# A helical minibinder on the strand face of a DUF736 protein

The surface covered by the binder is a stretch of β-strands and bordering loops on a DUF736 domain-containing protein from Alphaproteobacteria. Aromatic side chains lie exposed there, with charged and polar groups around them. An 84-residue minibinder meets this surface with its second and third helices.

Target sequence: MATIGQFRLTHEGYEGTISTLSMARKVRIVPNGNKKNENSPDFFVKTGQCDLGFAHRKMSEGQSPRPYLKVFLDDPSFVEPIWAALFEQDGKADLVWSRPRPTAS

Starting binder sequence: MSEENEEEDEAELEEFVKLLKAIIEKLRRNPEAMTESDYRILVRIYRFAKRTGNDELYDAASTVLQVFEDVFDALREAAEKLLN

Here is the predicted structure of the unmutated complex.
Amino acid sequence: MATIGQFRLTHEGYEGTISTLSMARKVRIVPNGNKKNENSPDFFVKTGQCDLGFAHRKMSEGQSPRPYLKVFLDDPSFVEPIWAALFEQDGKADLVWSRPRPTAS
Amino acid sequence: MSEENEEEDEAELEEFVKLLKAIIEKLRRNPEAMTESDYRILVRIYRFAKRTGNDELYDAASTVLQVFEDVFDALREAAEKLLN
């Protein structure tokens, strides 16, 4: 599990950076103003004019559920798509990525 | 615009719609039977939707990807509870 981005809340969404070994990009997470249904993405993730992915609002499980965004990122330069979680605290938000799960039992 | 590319995209669209429907039915009936191959197909459909600008397919693919991820997370959490 690793923090791969740091964001701050904006009037309508989030803006910040995603930083990995191969990439450091300014990123915006903007609301989907044209949702087709309840299950449509709640946000789009953009870098410049490119669409990088999408996000859905979720609630964490456990005794103290927290709202977060489940974020999907995909780019032709990625070996595999990235799933991450964006957790908000005090007007800031960290994008946290976990390593792929082992396939062995 | 190339007519050959549009014809190939239309054929590919028909195939991806069939695959997406099959994945959705599998998720509805037996989510525990989902495989890595199913996930890779979903990613291909998502990438196709982005490349071709197909908003309806994009919406469907992104929704199913999210459901797939939710199912996978739930199965992992259940397995960890059994091992503890």
């Amino acid at each position: 599990m690793a923090t791969i981005g740091q964001f701050r809340l904006t009037h309508e969404g989030y803006e910040g950076t995603i930083s990995t070994l191969s990439m450091a990009r300014k990123v915006r997470i903007v609301p989907n103003g044209n949702k087709k249904n309840e299950n449509s993405p709640d946000f789009f993730v953009k870098t410049g004019q490119c669409d990088l992915g999408f996000a859905h609002r979720k609630m964490s499980e456990g005794q103290s559920p927290r709202p977060y965004l489940k974020v999907f990122l995909d780019d032709p330069s990625f070996v595999e798509p990235i799933w991450a979680a964006l957790f908000e605290q005090d007007g800031k938000a960290d994008l946290v990525w976990s390593r792929p799960r082992p396939t062995a039992s | 615009m190339s007519e050959e590319n549009e014809e190939e995209d239309e054929a590919e669209l028909e195939e991806f719609v069939k695959l997406l429907k099959a994945i959705i039915e599998k998720l509805r009936r037996n989510p525990e039977a989902m495989t890595e191959s199913d996930y890779r197909i979903l990613v291909r459909i998502y990438r196709f939707a982005k490349r071709t600008g197909n908003d309806e397919l994009y919406d469907a693919a992104s929704t199913v990807l999210q459901v797939f991820e939710d199912v996978f997370d739930a199965l992992r959490e259940a397995a960890e509870k059994l091992l503890n």

All structures and effects on binding here are computed, resting on a prediction model's assessment of the interface, and none is measured. Each candidate is made from the current lead and compared with it. Residues belong to the binder unless identified as the target's.

## Helix 2 and the aromatic patch

The first candidate combines Y46Q in helix 2 with E77I in helix 3, and is predicted to bind far worse. Y46 rests against target F54 and F72, while E77 has no stable partner. The model cannot place the candidate reliably, so its new contacts are unknown, though losing the aromatic ring is a plausible cause.

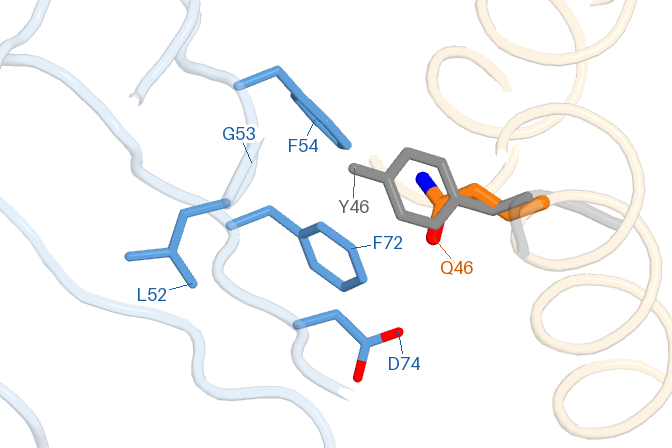
Y46Q, laid onto the earlier pose near target F54 and F72, with the old side chain gray, the new one orange and target residues blue. Only one of the repeated predictions is pictured each time, with dashes for its possible hydrogen bonds; the text goes by what most predictions agree on, which may be fewer bonds.

With Y46I and R47Y, predicted affinity falls steeply. Isoleucine replaces the same ring with a shorter, branched group, and tyrosine cannot reproduce the salt bridge from R47 to target D74. No dependable pose emerges, and either loss could be responsible.

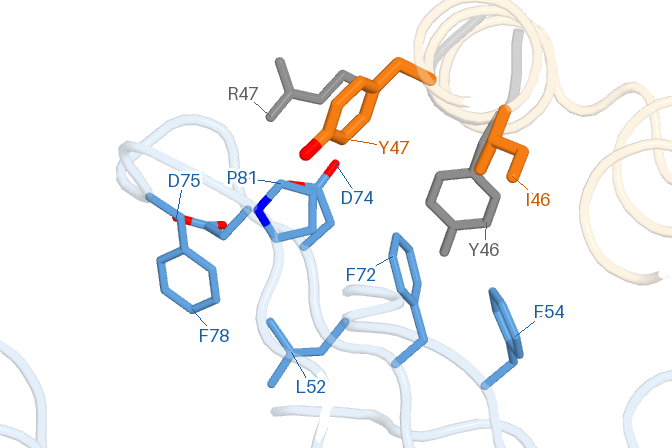
Y46I and R47Y, overlaid on the earlier pose beside target F54, F72 and D74.

Y39R with V43D, earlier in helix 2, is strongly disfavored by the calculation. Y39 hydrogen-bonds to target W83, and V43 lies against target P81. The candidate's placement is uncertain, but two new charges probably suit these largely nonpolar partners poorly.

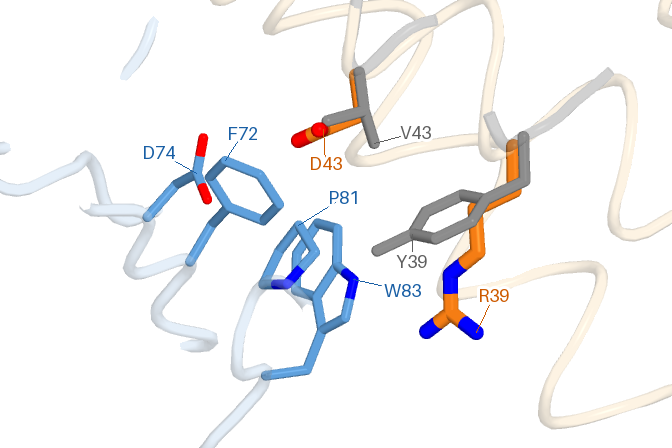
Y39R and V43D, superimposed on the earlier pose near target P81 and W83.

## The middle of helix 3 and the edge of helix 2

Q66M and E69F, both in helix 3, are together predicted to weaken binding. Methionine gives up the hydrogen bond from Q66 to target H56, but stays against target H56 and K70 and reaches F54 and W83. Phenylalanine keeps contact with target K70 and W83 and adds P100, while forfeiting the salt bridge to K70, which D70 takes up. The added nonpolar contact brings no net benefit.

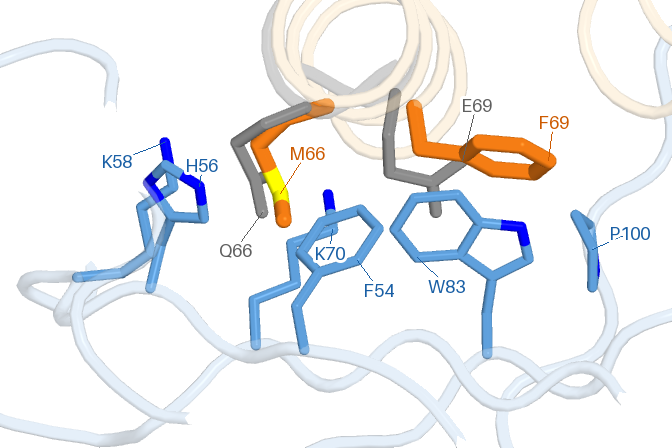
Q66M and E69F among target F54, H56, K70, W83 and P100.

K50L with E77Q is predicted to bind much worse. K50, in helix 2, donates a hydrogen bond to the backbone of target D51. Leucine has no donor in its side chain and only grazes that residue, a loss that the faint contact of Q77 with target E61 seems unlikely to repay.

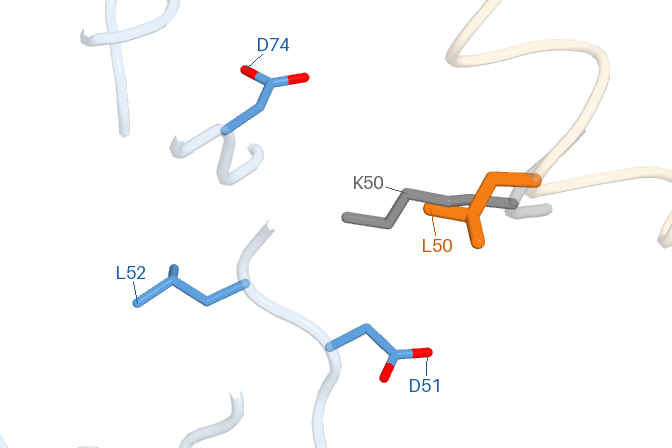
K50L beside target D51, L52 and D74.

Predicted affinity drops sharply for L65F with D70N, both in helix 3. L65 nestles among target F54, F72 and W83, and D70 pairs with target K58. No reliable complex is obtained, leaving both crowding by the larger ring and loss of the charge as possible explanations.

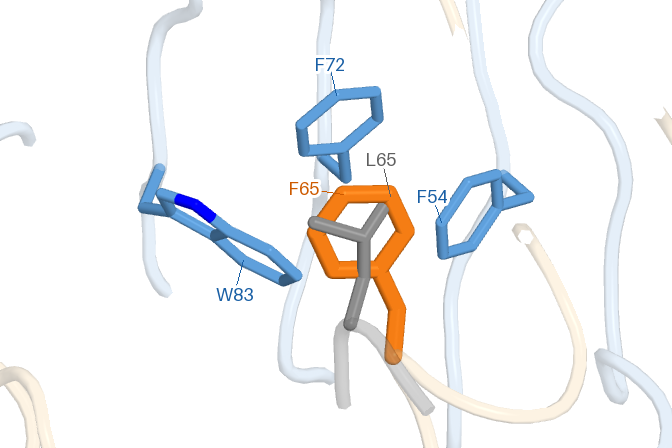
L65F with target F54, F72 and W83.

The calculation disfavors K50M with E77H. Methionine lies against target D51, and H77 gains a hydrogen bond to target E61. As with leucine, however, the backbone hydrogen bond is gone, suggesting that position 50 offers more than a long aliphatic chain.

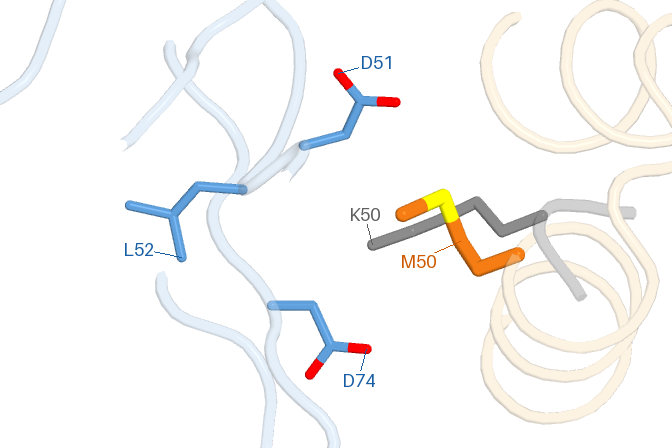
K50M near target D51 and D74.

Q66M with F68V is predicted to strengthen binding, and this candidate becomes the current lead. M66 trades the glutamine's hydrogen bond for broad contact across target F54, H56, K58, K70 and W83, as suits a flexible chain lying over rings and lysine stems. The salt bridge to target K70 passes from E69 to D70. Position 68, also in helix 3, has no lasting target contact before or after, so methionine is the likelier contributor, although neither change is tested alone.

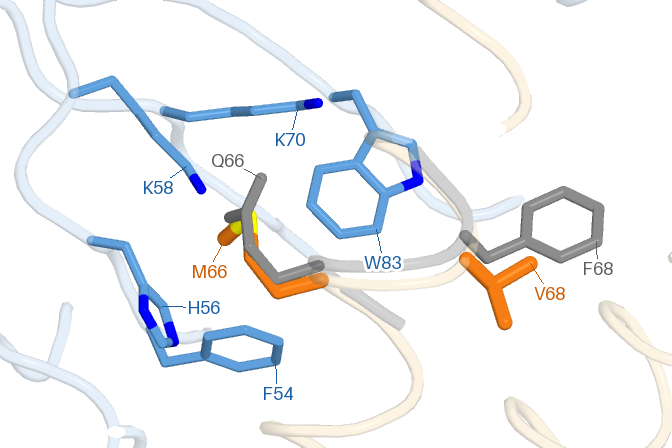
Q66M and F68V, with target F54, H56, K58, K70 and W83.

## Helix 3, from the target loop to the aromatic patch

D59Y with E69P is predicted to weaken binding greatly. D59 contacts K36 and S40 in a target loop and hydrogen-bonds to S40, whereas tyrosine lies against target F44 instead. Proline loses the contacts of E69 with target K70 and W83 and may distort the helix. The binder shifts, and T63 loses its hydrogen bond to the backbone of target N39.

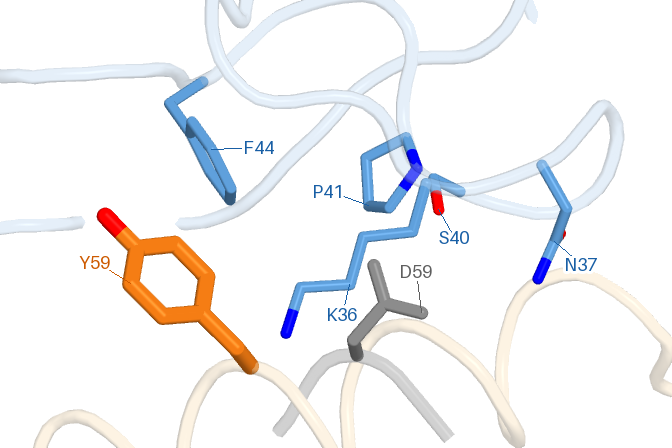
D59Y near target K36, S40 and F44.

For K50R with L65F, predicted affinity falls a long way. Arginine keeps the hydrogen bond to the backbone of target D51 and adds one to that of D74, while F65 meets the same target rings as leucine. D59 loses touch with target K36, but the contacts hardly explain so large a fall. Since both L65F candidates fare badly, excess bulk there is a reasonable suspicion.

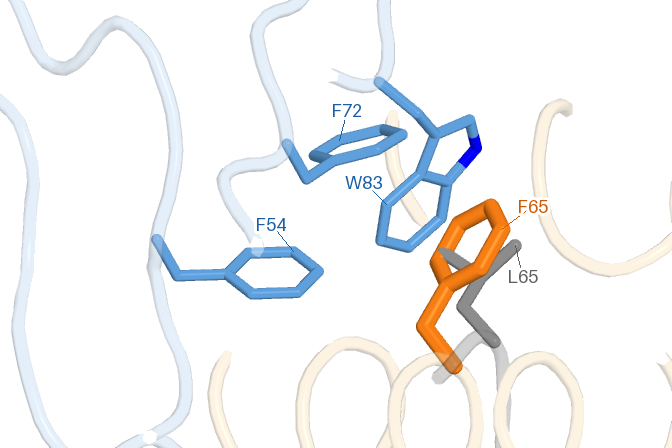
L65F against target F54, F72 and W83.

E56Y with L65Q is heavily disfavored by the calculation. E56, early in helix 3, only brushes target K36, whereas L65 sits among the target's aromatic rings. The model finds no trustworthy arrangement, perhaps because a polar amide is costly to bury there.

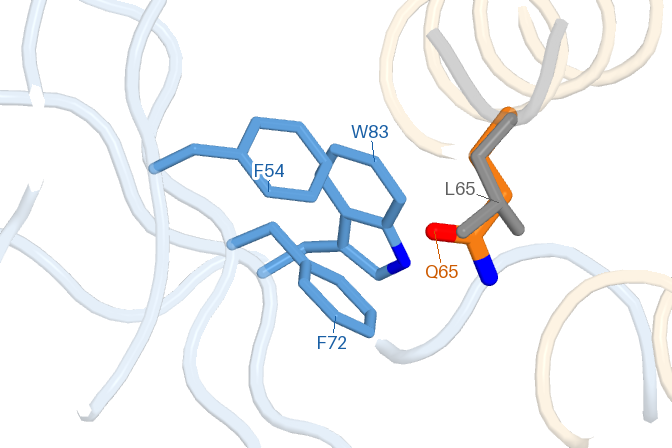
L65Q beside target F54, F72 and W83.

The candidate carrying S62A and E69Q is predicted to bind better and takes over as the current lead. Alanine, small and favorable in a helix, keeps the serine's contact with target F54 and adds P41. Glutamine remains against target K70 and W83 and gains a hydrogen bond to W83. Because E69 has already lost its salt bridge, removing its charge may cost little. Either change could supply the gain.

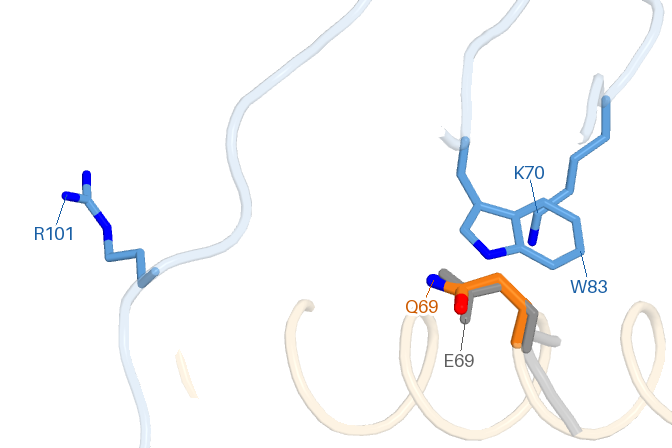
E69Q with target K70, W83 and R101.

## The aromatic patch and its polar rim

Y46H with R76E leaves predicted binding essentially unchanged, so the current lead stays. Histidine preserves the contacts with target F54 and F72, suggesting that a smaller flat ring can serve. E76, in helix 3, meets target R101, where R76 has no regular partner. Y58 gains hydrogen bonds to target D51 and the backbone of G53, while Y39 no longer lies against target W83, so gains and losses may cancel.

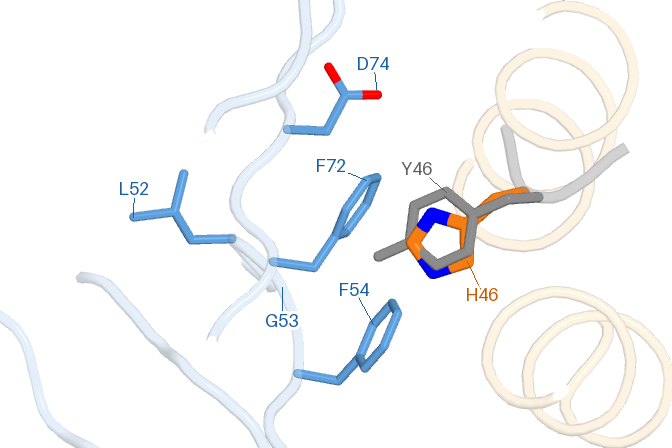
Y46H near target F54, F72 and D74.

Predicted affinity falls with T63V and D73E, both in helix 3. Valine still touches target N39 but lacks the hydroxyl that bonds to its backbone, while E73 maintains the salt bridge to target K70. D59 and A62 also lose contact with target K36 and P41, respectively, which points to a looser hold on the loop.

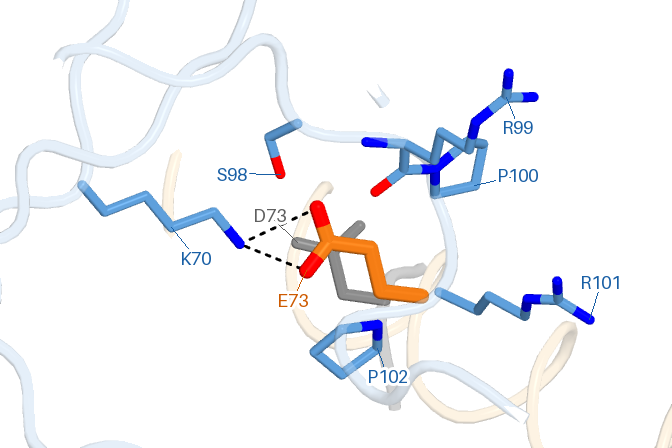
D73E with target K70 and R101.

D59H with D70Y is predicted to bind far worse. Like tyrosine before it, H59 leaves target K36 and S40 for F44, and the hydrogen bond from T63 disappears. Y70 hydrogen-bonds to target H56 and touches K58, but surrenders the salt bridges to target K58 and K70. Both the loop and the basic rim thus lose an acidic partner.

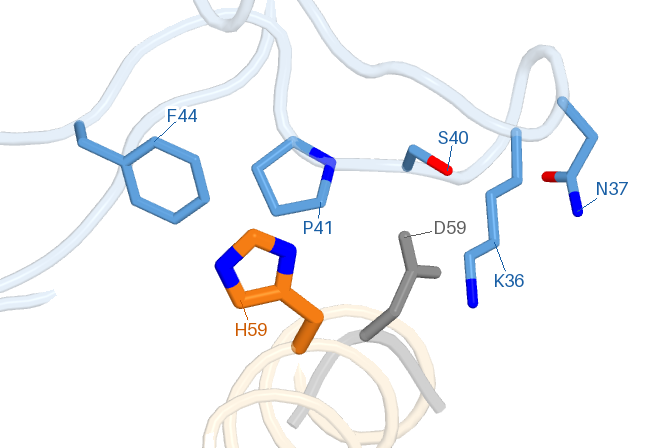
D59H among target K36, S40, P41 and F44.

D55A with M66T is disfavored by the calculation. Position 55, early in helix 3, only skims target K36 with either side chain. Threonine restores a hydrogen bond to target H56 but loses the methionine's broad coverage, suggesting that reach matters more at position 66 than this bond.

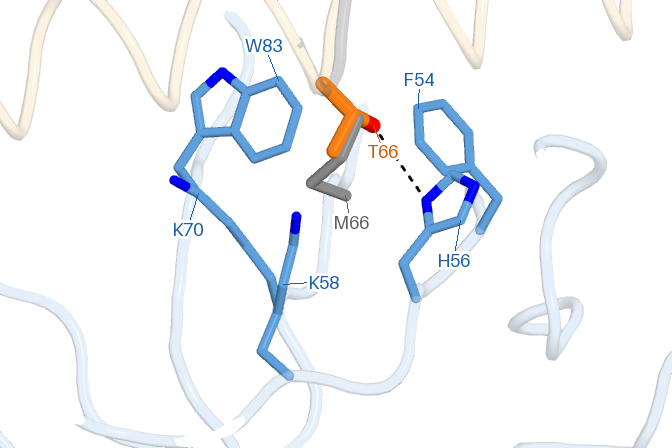
M66T with target F54, H56, K58, K70 and W83.

Combining K50D and A62M is predicted to weaken binding severely. In the current lead, K50 bonds to the backbones of target D51 and D74, and A62 fits against target P41 and F54. The candidate cannot be positioned with confidence. Aspartate may be repelled by the acidic residues, and methionine may overfill a tight space.

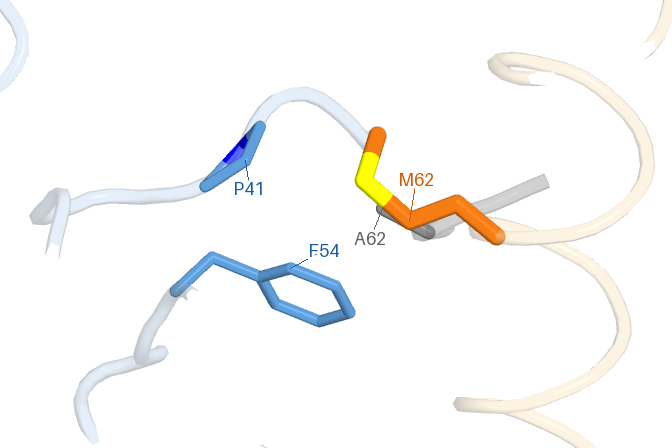
A62M beside target P41 and F54.

Y46N with D59Y is predicted to bind much worse. Asparagine loses target F54 and scarcely reaches F72, while Y59 again exchanges target K36 and S40 for F44. Both changes echo earlier losses, and their shares cannot be separated.

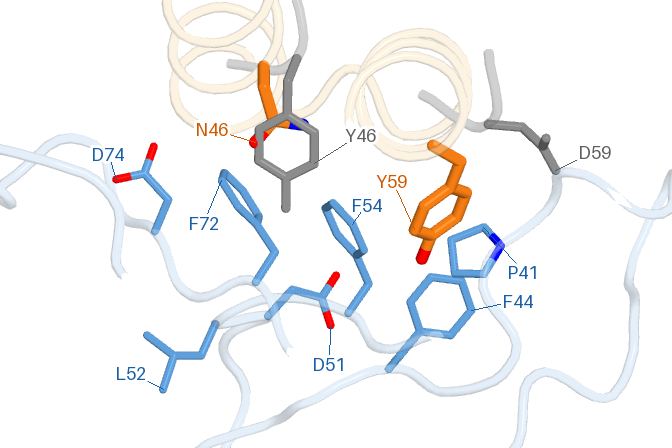
Y46N and D59Y, with target F44, F54 and F72.

With Y46F and Q69F, predicted affinity falls substantially. F46 retains target F54 and F72 and adds D74. F69 stays against target K70 and W83 but cannot form the glutamine's hydrogen bond. The contacts explain the size of the fall poorly. Phenylalanine at 69 has appeared in a disfavored candidate before, but the missing hydroxyl at 46 may also matter.

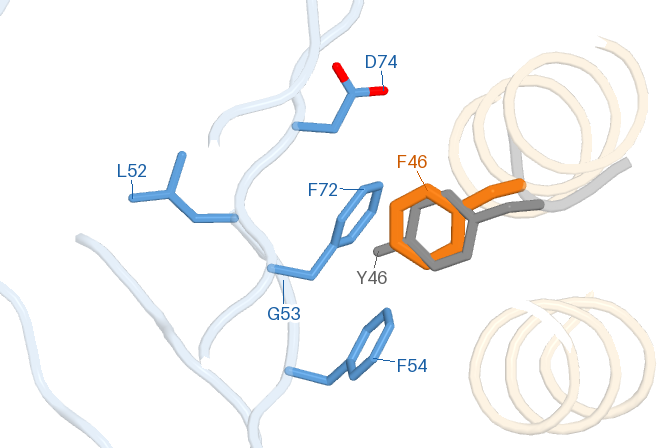
Y46F near target F54, F72 and D74.

## What the surface asks of a binder

The best design carries S62A, Q66M, F68V and E69Q. It is predicted to bind far better than the starting design, and its interface is modelled with confidence.

Final binder sequence: MSEENEEEDEAELEEFVKLLKAIIEKLRRNPEAMTESDYRILVRIYRFAKRTGNDELYDAAATVLMVVQDVFDALREAAEKLLN

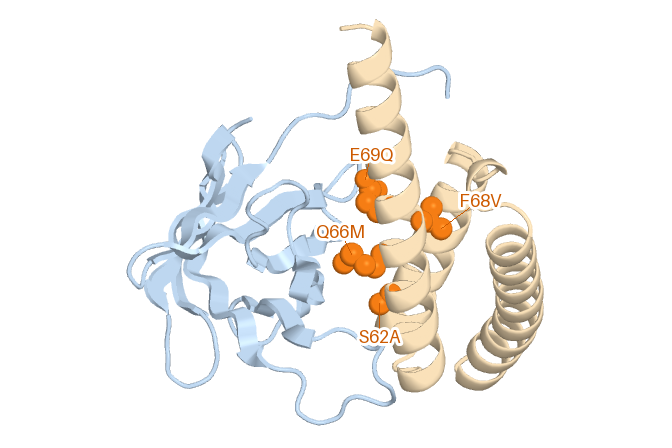
The final complex, with the target pale blue, the binder pale orange and side chains that differ from the start as orange spheres.

Because changes come in pairs, preferences at single positions remain inferences. Over target F54, F72 and W83, the predictions favor a fitted, largely nonpolar core: tyrosine or perhaps histidine at 46, alanine at 62, leucine at 65 and methionine at 66. Y39, V43 and Y58 extend the coverage, and glutamine at 69 supplies a hydrogen bond to target W83.

Around this core, they favor matched polar groups. R47 and K50 face target D74 and D51, D70 and D73 face the target's lysines, and D59 and T63 hold the loop containing target N39 and S40.

The predictions argue against nonaromatic residues at 46, replacing the lysine at 50, rings at 59, bulk at 62, phenylalanine or glutamine at 65, and phenylalanine or proline at 69. Added hydrophobic surface appears to help only where it fits the space and leaves the surrounding polar anchors in place.